Interviewer: The target is a DUF4240 domain-containing protein from Streptomycetaceae. Its site is mostly helical, with many acidic side chains and several aromatic ones.

Target sequence: MDIDTFWGLIEECRRQARGRGERLGWLRGELSRRPVAEIVGFQVCLDEVTYEASARELWAAAERILGGRCSDDGFCYFGLWMVGLGRDVFSRAVTGPDALADAPEVRELAARPRELWHDDWPDWESLDYVAMEAYGIATGVDDDGDAFDDAVEAERGEGNGGSGPLGERRVVRGEGEAPRELPRLSAMFPARPRSGLVR

The starting 81-residue minibinder: SDMEEELDKLRGGEVRTFRRRMMYKLRKIREEGGDDALERVEALLDEIQEKVDESRGDPFLQMVYKILYARMREAYDELAQ

Co-folded model of the target and the binder:
């Protein structure tokens, strides 16, 4: 699967449904009807685009939106959530994270206290599993994704090895100038005092 | 060297795939529930521990697997509550 086809599927799921659960169901169904090589290729593309989202400046944007420190897992799932915003927003955010302020989903989060985000929390972990689930449907294999993972590794064999401790690119905390480069996100999500600070 | 770079690429890919597999299995355990959920998470901890032991000669890689173990241990503790 080429990258244009990958993004075409992401954009189509956004048109097919508004809710994240319904979008995921559509993606799973669509992928399960494709050749196995394309299902595997979707995961390879997803891994590549989430690797691109490993920038330090994006970590600072994630922490601004989330209102606090972001774990490695939390940042990974935030990256998957950003993929779900679509190609245009994703591509702009990777080069200039303040562009996330243009996303309707980000504006909807900013309009509510975090305690009321519920199912809109900016983490889409389940997107990382959709191709594996579709592979199981298409092949009838029920091995918790073992055969799928072997196929992904075989296709990626010459691909990017992890740059961080978890095999994904890690953003080193405290590097870059993200707070000064996020005027729009800072206005939408005002900084809160850190633990132990006055106020 | 070219050989060291190639090994880093392969190890990185294996780590990402292994981590996704562990987290997917944990998600399935949480969704299914049942009286054996903790026992199933213990099996995942054992798989991760094996990776920690196998990577003993590579301190960076071993640290990666130890972090994953700690993550899975937190999940075990949450389920035990």
């Amino acid at each position: 699967m080429d990258i244009d086809t990958f993004w075409g599927l992401i954009e189509e799921c956004r048109r097919q449904a508004r809710g994240r659960g319904e979008r995921l169901g559509w993606l799973r169904g669509e992928l399960s009807r494709r050749p196995v090589a394309e299902i595997v290729g979707f995961q390879v593309c997803l891994d590549e685009v989430t690797y691109e989202a490993s920038a330090r400046e994006l970590w600072a944007a994630a922490e601004r939106i989330l209102g606090g420190r972001c774990s490695d897992d939390g940042f990974c799932y935030f990256g998957l959530w950003m993929v779900g915003l679509g190609r245009d927003v994703f591509s702009r955010a990777v080069t200039g994270p303040d562009a996330l302020a243009d996303a309707p989903e980000v504006r909807e989060l900013a309009a509510r206290p975090r305690e009321l985000w519920h199912d809109d929390w900016p983490d889409w972990e389940s997107l990382d599993y959709v191709a594996m689930e579709a592979y199981g449907i298409a092949t009838g294999v029920d091995d918790d994704g073992d055969a799928f993972d072997d196929a992904v590794e075989a296709e990626r064999g010459e691909g990017n090895g992890g740059s961080g401790p978890l095999g994904e690119r890690r953003v080193v905390r405290g590097e870059g100038e993200a707070p000064r480069e996020l005027p729009r996100l800072s206005a939408m999500f005002p900084a809160r005092p850190r633990s132990g600070l006055v106020r | 060297s070219d050989m060291e770079e190639e090994l880093d690429k392969l190890r990185g890919g294996e780590v990402r795939t292994f981590r996704r597999r562990m987290m997917y299995k944990l998600r399935k355990i949480r969704e299914e529930g049942g009286d054996d959920a903790l026992e199933r998470v213990e099996a995942l901890l054992d798989e991760i521990q094996e990776k920690v032991d196998e990577s003993r000669g590579d301190p960076f890689l071993q640290m990666v697997y130890k972090i994953l173990y700690a993550r899975m241990r937190e999940a075990y503790d949450e389920l035990a509550q």

Designer: All structures and outcomes here are predictions, so experiments might show something different.

Interviewer: Binder Glu14 only grazes target Glu153. Does Glu14Ile bind more tightly or more loosely than the start?

Designer: Neither; predicted binding is about the same, so the start remains the running best. The pose shifts, but isoleucine merely brushes target Glu153 and Arg156, suggesting a peripheral position.

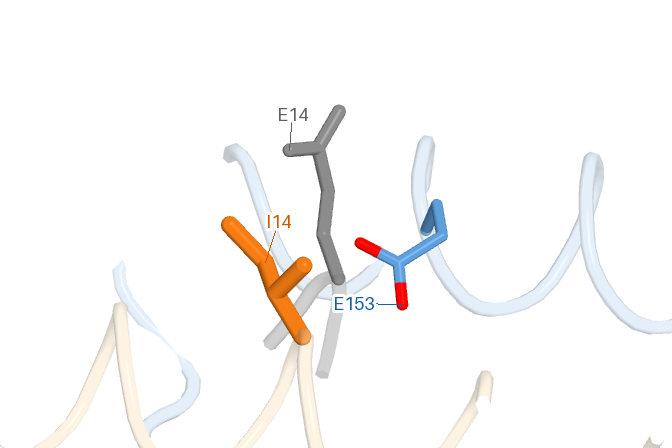
Glu14Ile beside target Glu153, with the old side chain gray, the new one orange and target residues blue. Throughout, dashed lines are the polar contacts of just the one model drawn; only those that persist from model to model count as bonds in the text.

Interviewer: Binder Arg11 has no steady target contact. Is Arg11Phe worth synthesizing for tighter binding?

Designer: Likely yes: predicted binding is far better, making this the running best. The binder shifts, and the ring settles against target Thr50, Tyr51, Ser54, Phe75 and Cys76, while binder Met3, Leu7 and Asp8 gain contacts. This partly aromatic patch probably suits a nonpolar ring better than a flexible, charged chain.

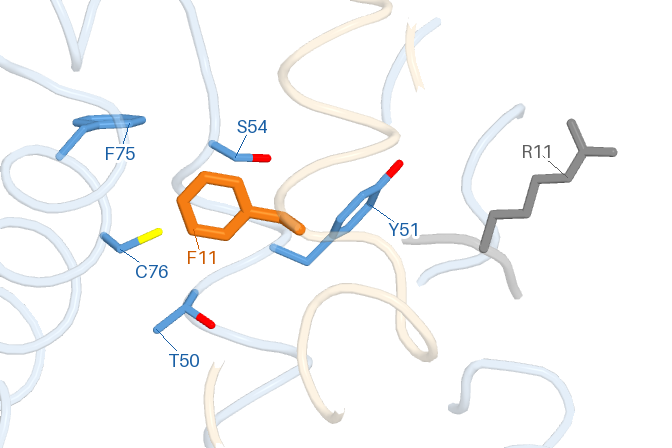
Arg11Phe among target Thr50, Tyr51, Ser54, Phe75 and Cys76, with the old binder overlaid on the new pose.

Interviewer: Binder Gly13 skims target Glu153 and Arg156, Thr17 hydrogen-bonds to both, and Arg20 forms salt bridges with target Asp47 and Asp149. Is Gly13Trp+Thr17Tyr+Arg20Asn deleterious?

Designer: Yes, severely, by prediction. Both rings find contacts in a shifted pose, but asparagine offers only a hydrogen bond to target Asp128. The lost salt bridges are a plausible cause, though the added bulk could contribute.

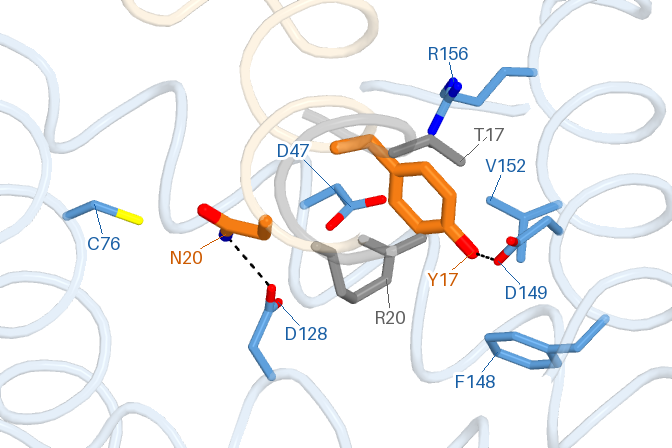
Thr17Tyr+Arg20Asn near target Asp47, Asp128, Asp149 and Val152.

Interviewer: Binder Phe11 occupies the aromatic patch, Arg16 pairs with target Asp47 and Asp128, and Tyr24 lies against target Tyr129, Met132 and Asp144. Is Phe11Val+Arg16Ser+Tyr24Met a help, a hindrance or neither?

Designer: A large predicted hindrance. No reliable pose emerges, so the new contacts are unknown and no single mutation can be blamed.

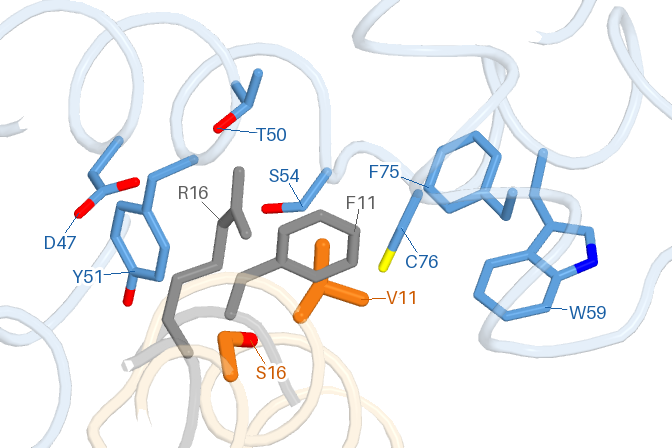
Phe11Val+Arg16Ser with target Asp47, Tyr51 and Phe75.

Interviewer: Binder Tyr24 and Arg27 both touch target Tyr129. Does Tyr24Phe+Arg27His tighten or loosen binding?

Designer: It is predicted to loosen it. Both replacements still touch that tyrosine, while binder Lys28 gains a salt bridge and Arg16 loses its hydrogen bond to target Thr50. These contacts don't clearly explain the decline.

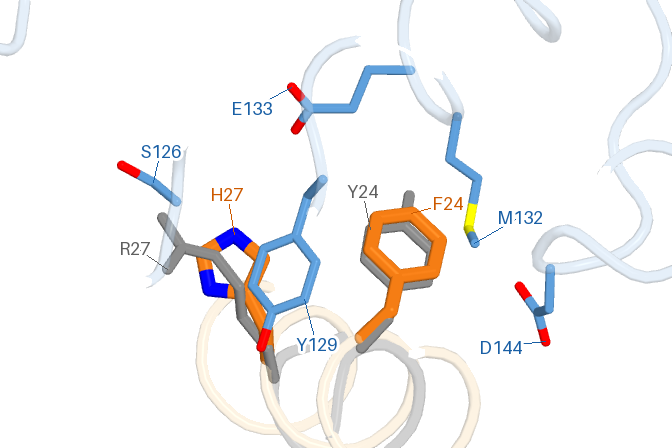
Tyr24Phe+Arg27His near target Tyr129, Met132 and Glu133.

Interviewer: Binder Ser1 grazes target Arg56, Glu6 sits near the like-charged target Asp72, and Leu7 contacts target Ser54, Ala55, Trp59 and Phe75. Is Ser1Tyr+Glu6Asn+Leu7Trp worth making?

Designer: No, expected binding is far worse. Of the new residues, only tryptophan holds contacts, around target Ser54 and Trp59. Binder Leu10 loses target Cys76, and Phe11 loses target Thr50, so the bulky ring may displace its neighbours.

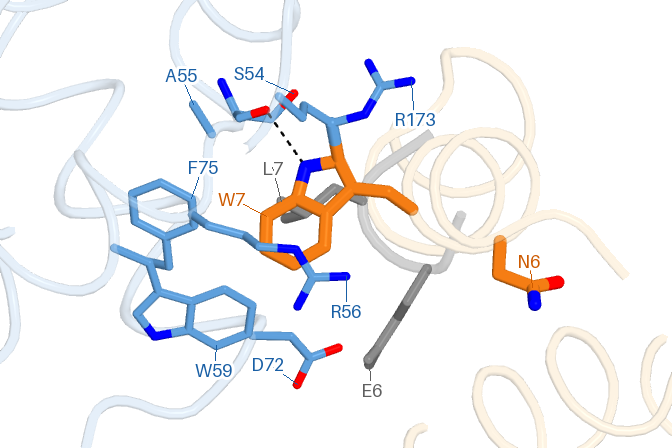
Glu6Asn+Leu7Trp near target Ser54, Trp59 and Asp72.

Interviewer: Binder Gly12 brushes target Tyr51, while Arg16 has its salt bridges and a hydrogen bond to target Thr50. Is Gly12Ser+Arg16Val deleterious?

Designer: No, it is predicted to be advantageous and becomes the running best. Serine has no steady contact, valine rests against target Asp47, and binder Arg19 reaches target Cys76. Those salt bridges appear dispensable, though the contacts leave the gain unexplained.

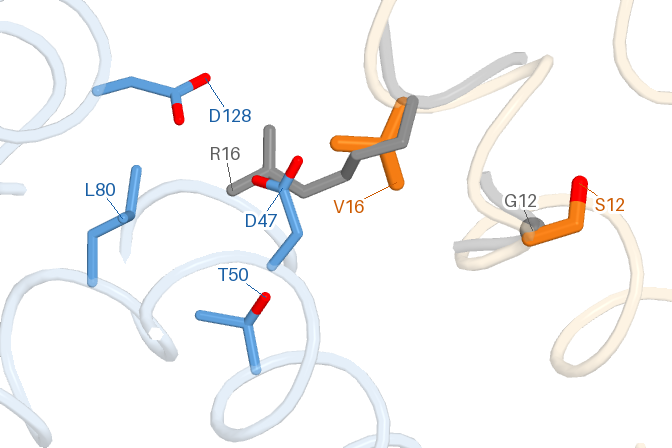
Gly12Ser+Arg16Val with target Asp47, Thr50 and Asp128.

Interviewer: Binder Glu4 touches target Arg56, and Arg20 now pairs with target Asp47 and Asp128. What is your verdict on Glu4Met+Arg20Val?

Designer: A major hindrance to computed binding. Methionine adds contacts, but valine, though touching target Asp128 and Tyr129, cannot form salt bridges. Both mutants lacking binder Arg20 fare badly, suggesting this acidic cluster wants a positive charge.

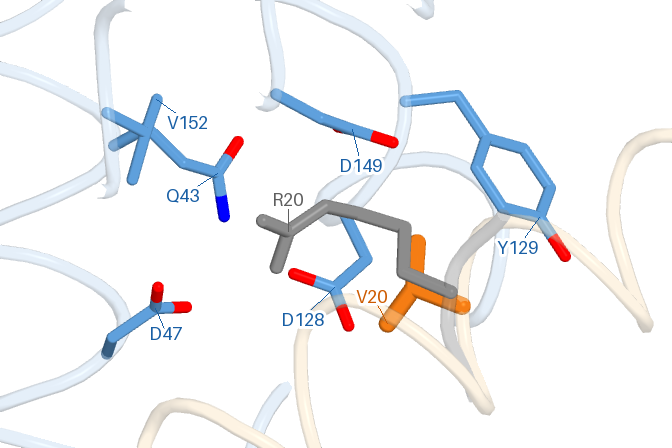
Arg20Val among target Asp47, Asp128 and Tyr129.

Interviewer: Binder Leu10 and Arg19 both touch target Cys76, with Leu10 also against target Asp72. Does Leu10Gln+Arg19Tyr bind more tightly or more loosely?

Designer: Far more loosely, as modelled. Tyrosine hydrogen-bonds to target Asp73, but glutamine holds no contact, the pose moves, and binder Met3 and Leu7 lose some packing. A polar residue may unseat the first helix's nonpolar face.

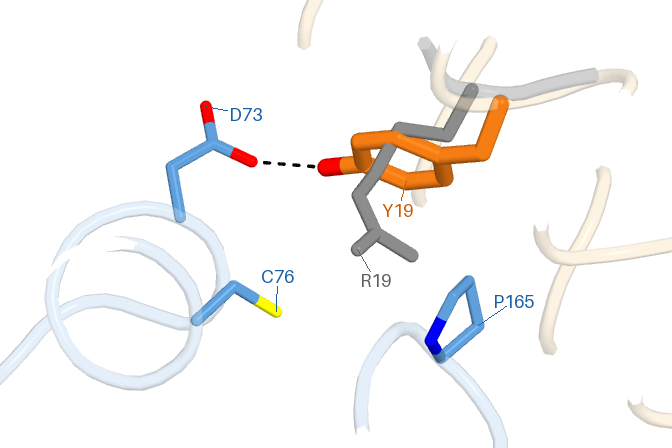
Arg19Tyr near target Asp73, Cys76 and Pro165.

Interviewer: Binder Gly13 hydrogen-bonds through its backbone to target Arg156, while binder Gly34 and Met72 lack steady target contacts. Is Gly13Asn+Gly34Ser+Met72Ile worth synthesizing?

Designer: Probably not; predicted binding looks unchanged. Asparagine also bonds to target Arg156, apparently an even trade, and the other two stay off the interface.

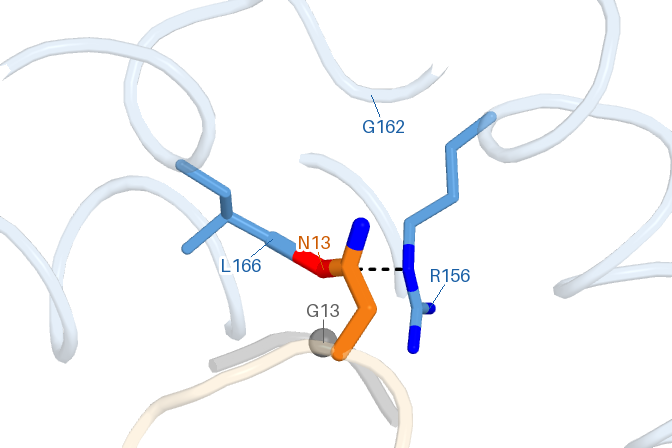
Gly13Asn beside target Arg156, Gly162 and Leu166.

Interviewer: Binder Lys25 touches target Asp144 and pairs with target Asp146. Is Lys25Tyr deleterious?

Designer: No, it is predicted to be neutral. Tyrosine hydrogen-bonds to the backbone of target Asp144, perhaps offsetting the lost salt bridge.

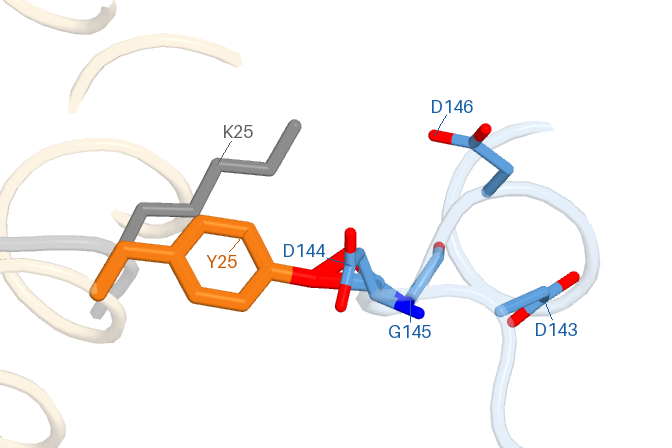
Lys25Tyr beside target Asp144 and Asp146.

Interviewer: Binder Glu4 touches target Arg56, Ser12 has no steady partner, and Arg71 pairs with target Asp73. Does Glu4Leu+Ser12Asn+Arg71Lys help or hinder?

Designer: It hinders predicted binding. Leucine still touches target Arg56, asparagine stays unengaged, and lysine keeps the salt bridge. The contacts offer no clear cause, though removing an acid beside that target arginine may matter.

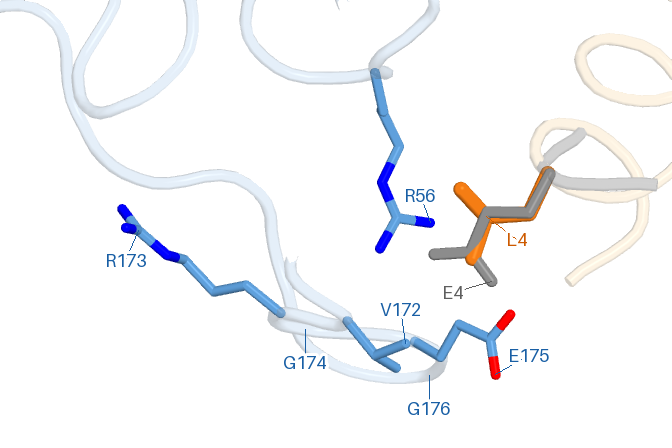
Glu4Leu near target Arg56 and Glu175.

Interviewer: Binder Glu4 lies against target Arg56, Glu6 now lacks steady contacts, and Leu7 touches target Ala55, Arg56, Trp59 and Phe75. Is Glu4Asp+Glu6Tyr+Leu7Ile tighter or looser?

Designer: Tighter, by prediction, and it becomes the running best. Aspartate forms a salt bridge with target Arg56, tyrosine hydrogen-bonds to target Asp72, and isoleucine sits against target Ser54, Arg56 and Trp59. Better polar pairing around the nonpolar contacts may explain it, but no mutation earns the credit alone.

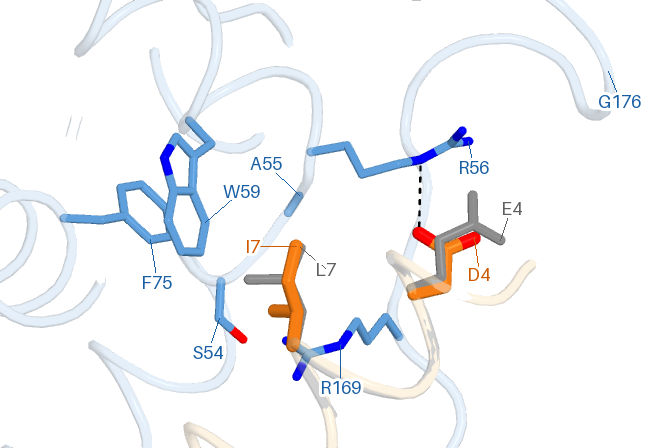
Glu4Asp+Leu7Ile near target Ser54, Arg56 and Trp59.

Interviewer: Binder Ile7 has those contacts, Asp8 hydrogen-bonds to target Tyr51, and Glu42 is off the interface. Is Ile7Leu+Asp8Arg+Glu42Arg worth making?

Designer: Probably not; computed binding is much the same. Leucine regains target Ala55 and Phe75, binder Arg8 only skims target Tyr51, and binder Arg42 stays unengaged. The hydrogen bond seems expendable.

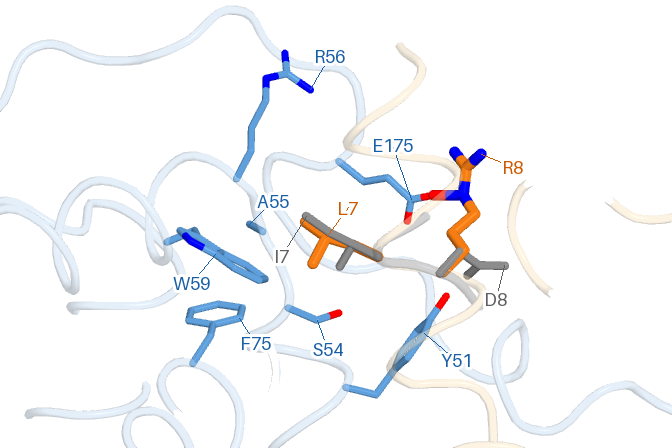
Ile7Leu+Asp8Arg near target Tyr51, Trp59 and Phe75.

Interviewer: Binder Met3 touches target Trp59, Val16 touches target Asp47, and Arg21 pairs with target Asp146. Is Met3Val+Val16Glu+Arg21Thr deleterious?

Designer: No, the prediction is neutral. The new valine contacts target Arg56. Glutamate sits near the like-charged target Asp47 but hydrogen-bonds to target Thr50, and threonine bonds to target Asp149, so gains may balance losses.

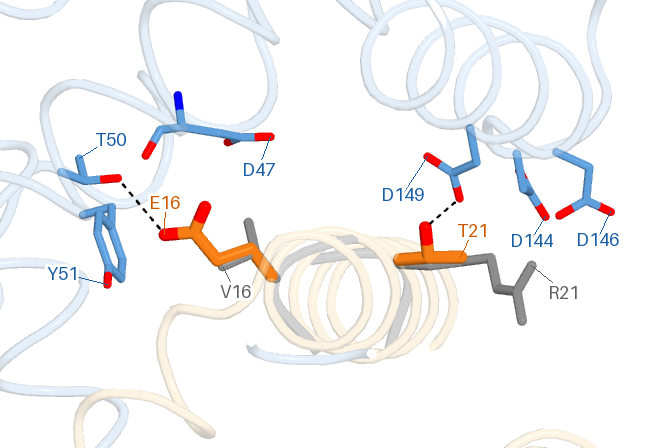
Val16Glu+Arg21Thr with target Asp47, Thr50, Asp146 and Asp149.

Interviewer: Binder Ile7 sits by target Trp59, Asp8 bonds to target Tyr51, and Gln81 has no steady partner. What is your verdict on Ile7Leu+Asp8Glu+Gln81Arg?

Designer: Neither help nor hindrance, as modelled. Leucine covers much the same surface, glutamate keeps the hydrogen bond, and arginine finds no partner. The interface swaps are probably too conservative to matter.

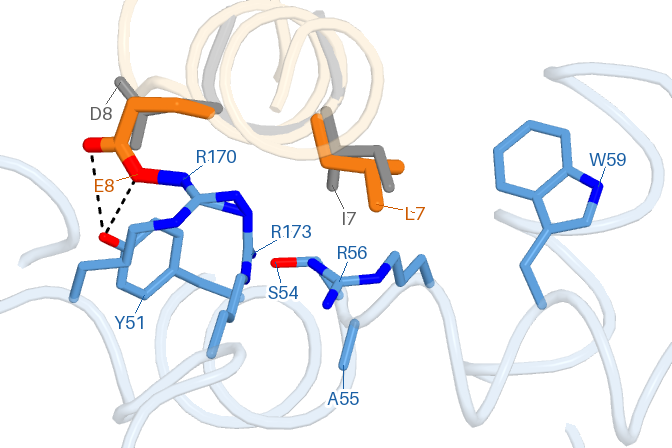
Ile7Leu+Asp8Glu near target Tyr51, Arg56 and Trp59.

Interviewer: Binder Val16 touches target Asp47, Ile67 grazes target Asp72, and Arg71 pairs with target Asp73. Does Val16Tyr+Ile67Leu+Arg71Glu bind more tightly or more loosely?

Designer: Neither; it is expected to bind about as well. Tyrosine reaches target Cys76 and hydrogen-bonds to target Asp128, while leucine stays marginal. Glutamate puts a like charge beside target Asp73, so the former salt bridge is probably minor or compensated.

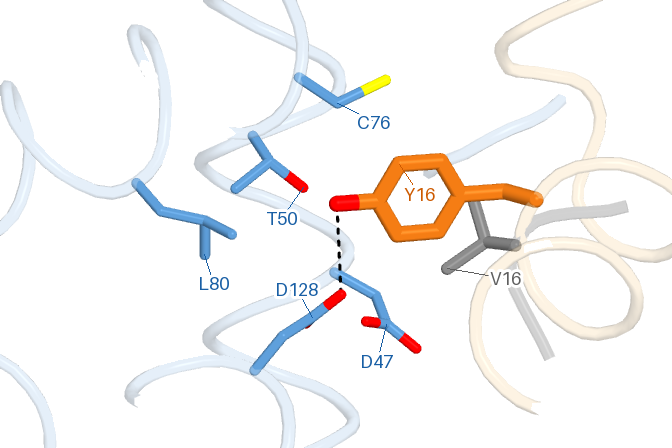
Val16Tyr among target Asp47, Cys76 and Asp128.

Interviewer: Binder Gly13 has its backbone bond to target Arg156, and Arg21 its salt bridge to target Asp146. Is Gly13Tyr+Arg21Lys worth synthesizing?

Designer: Probably not; predicted binding stays level. Lysine keeps the bridge, and tyrosine spreads over target Glu153, Arg156, Gly162 and Leu166. However, binder Asp8, Phe11 and Val16 lose contacts, possibly cancelling any benefit.

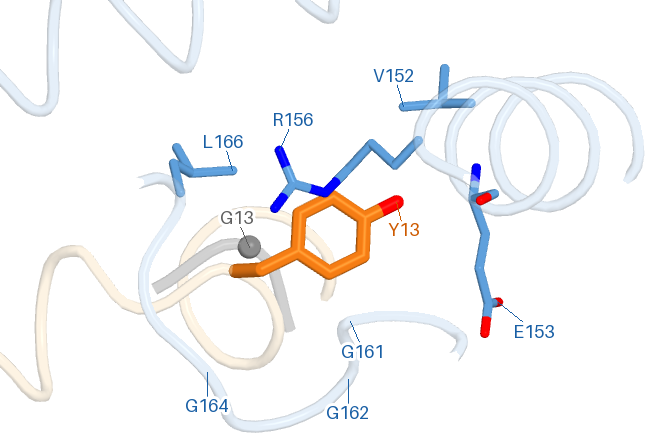
Gly13Tyr near target Glu153, Arg156, Gly162 and Leu166.

Interviewer: Which design is best overall?

Designer: The one carrying Glu4Asp+Glu6Tyr+Leu7Ile+Arg11Phe+Gly12Ser+Arg16Val. It is predicted to bind far better than the start, with a confidently modelled interface.

Its sequence: SDMDEYIDKLFSGEVVTFRRRMMYKLRKIREEGGDDALERVEALLDEIQEKVDESRGDPFLQMVYKILYARMREAYDELAQ

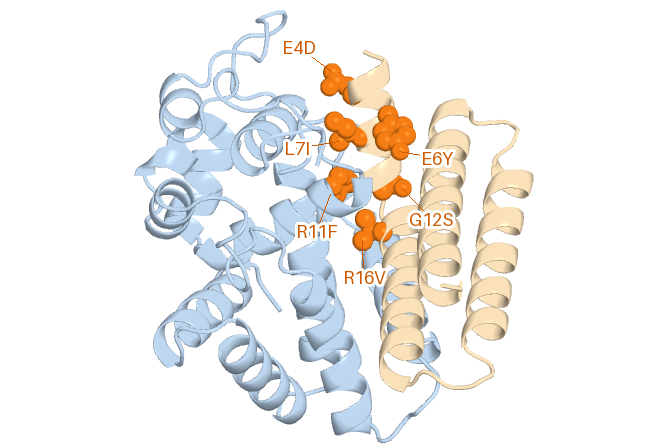
The final complex, with the target pale blue, the binder pale orange and side chains that differ from the start as orange spheres.

Interviewer: What does this target want from a binder?

Designer: Most clearly, the predictions favor phenylalanine at binder position 11, against target Tyr51 and Phe75. Evidence elsewhere comes mostly from combined mutations. On the first helix, it favors Leu10 and either isoleucine or leucine at 7, flanked by Asp4 facing target Arg56 and Tyr6 facing target Asp72.

On the binder's second helix, the predictions favor Arg20 among the target's acids, with Tyr24 and Arg27 against target Tyr129. Binder positions 8, 13, 16, 21 and 25 tolerate varied chemistry, and extra contacts alone don't ensure a gain. The mutations to avoid are those seen in the poorest mutants, especially removing the charge at 20, shrinking 11, making 10 polar or putting tryptophan at 7.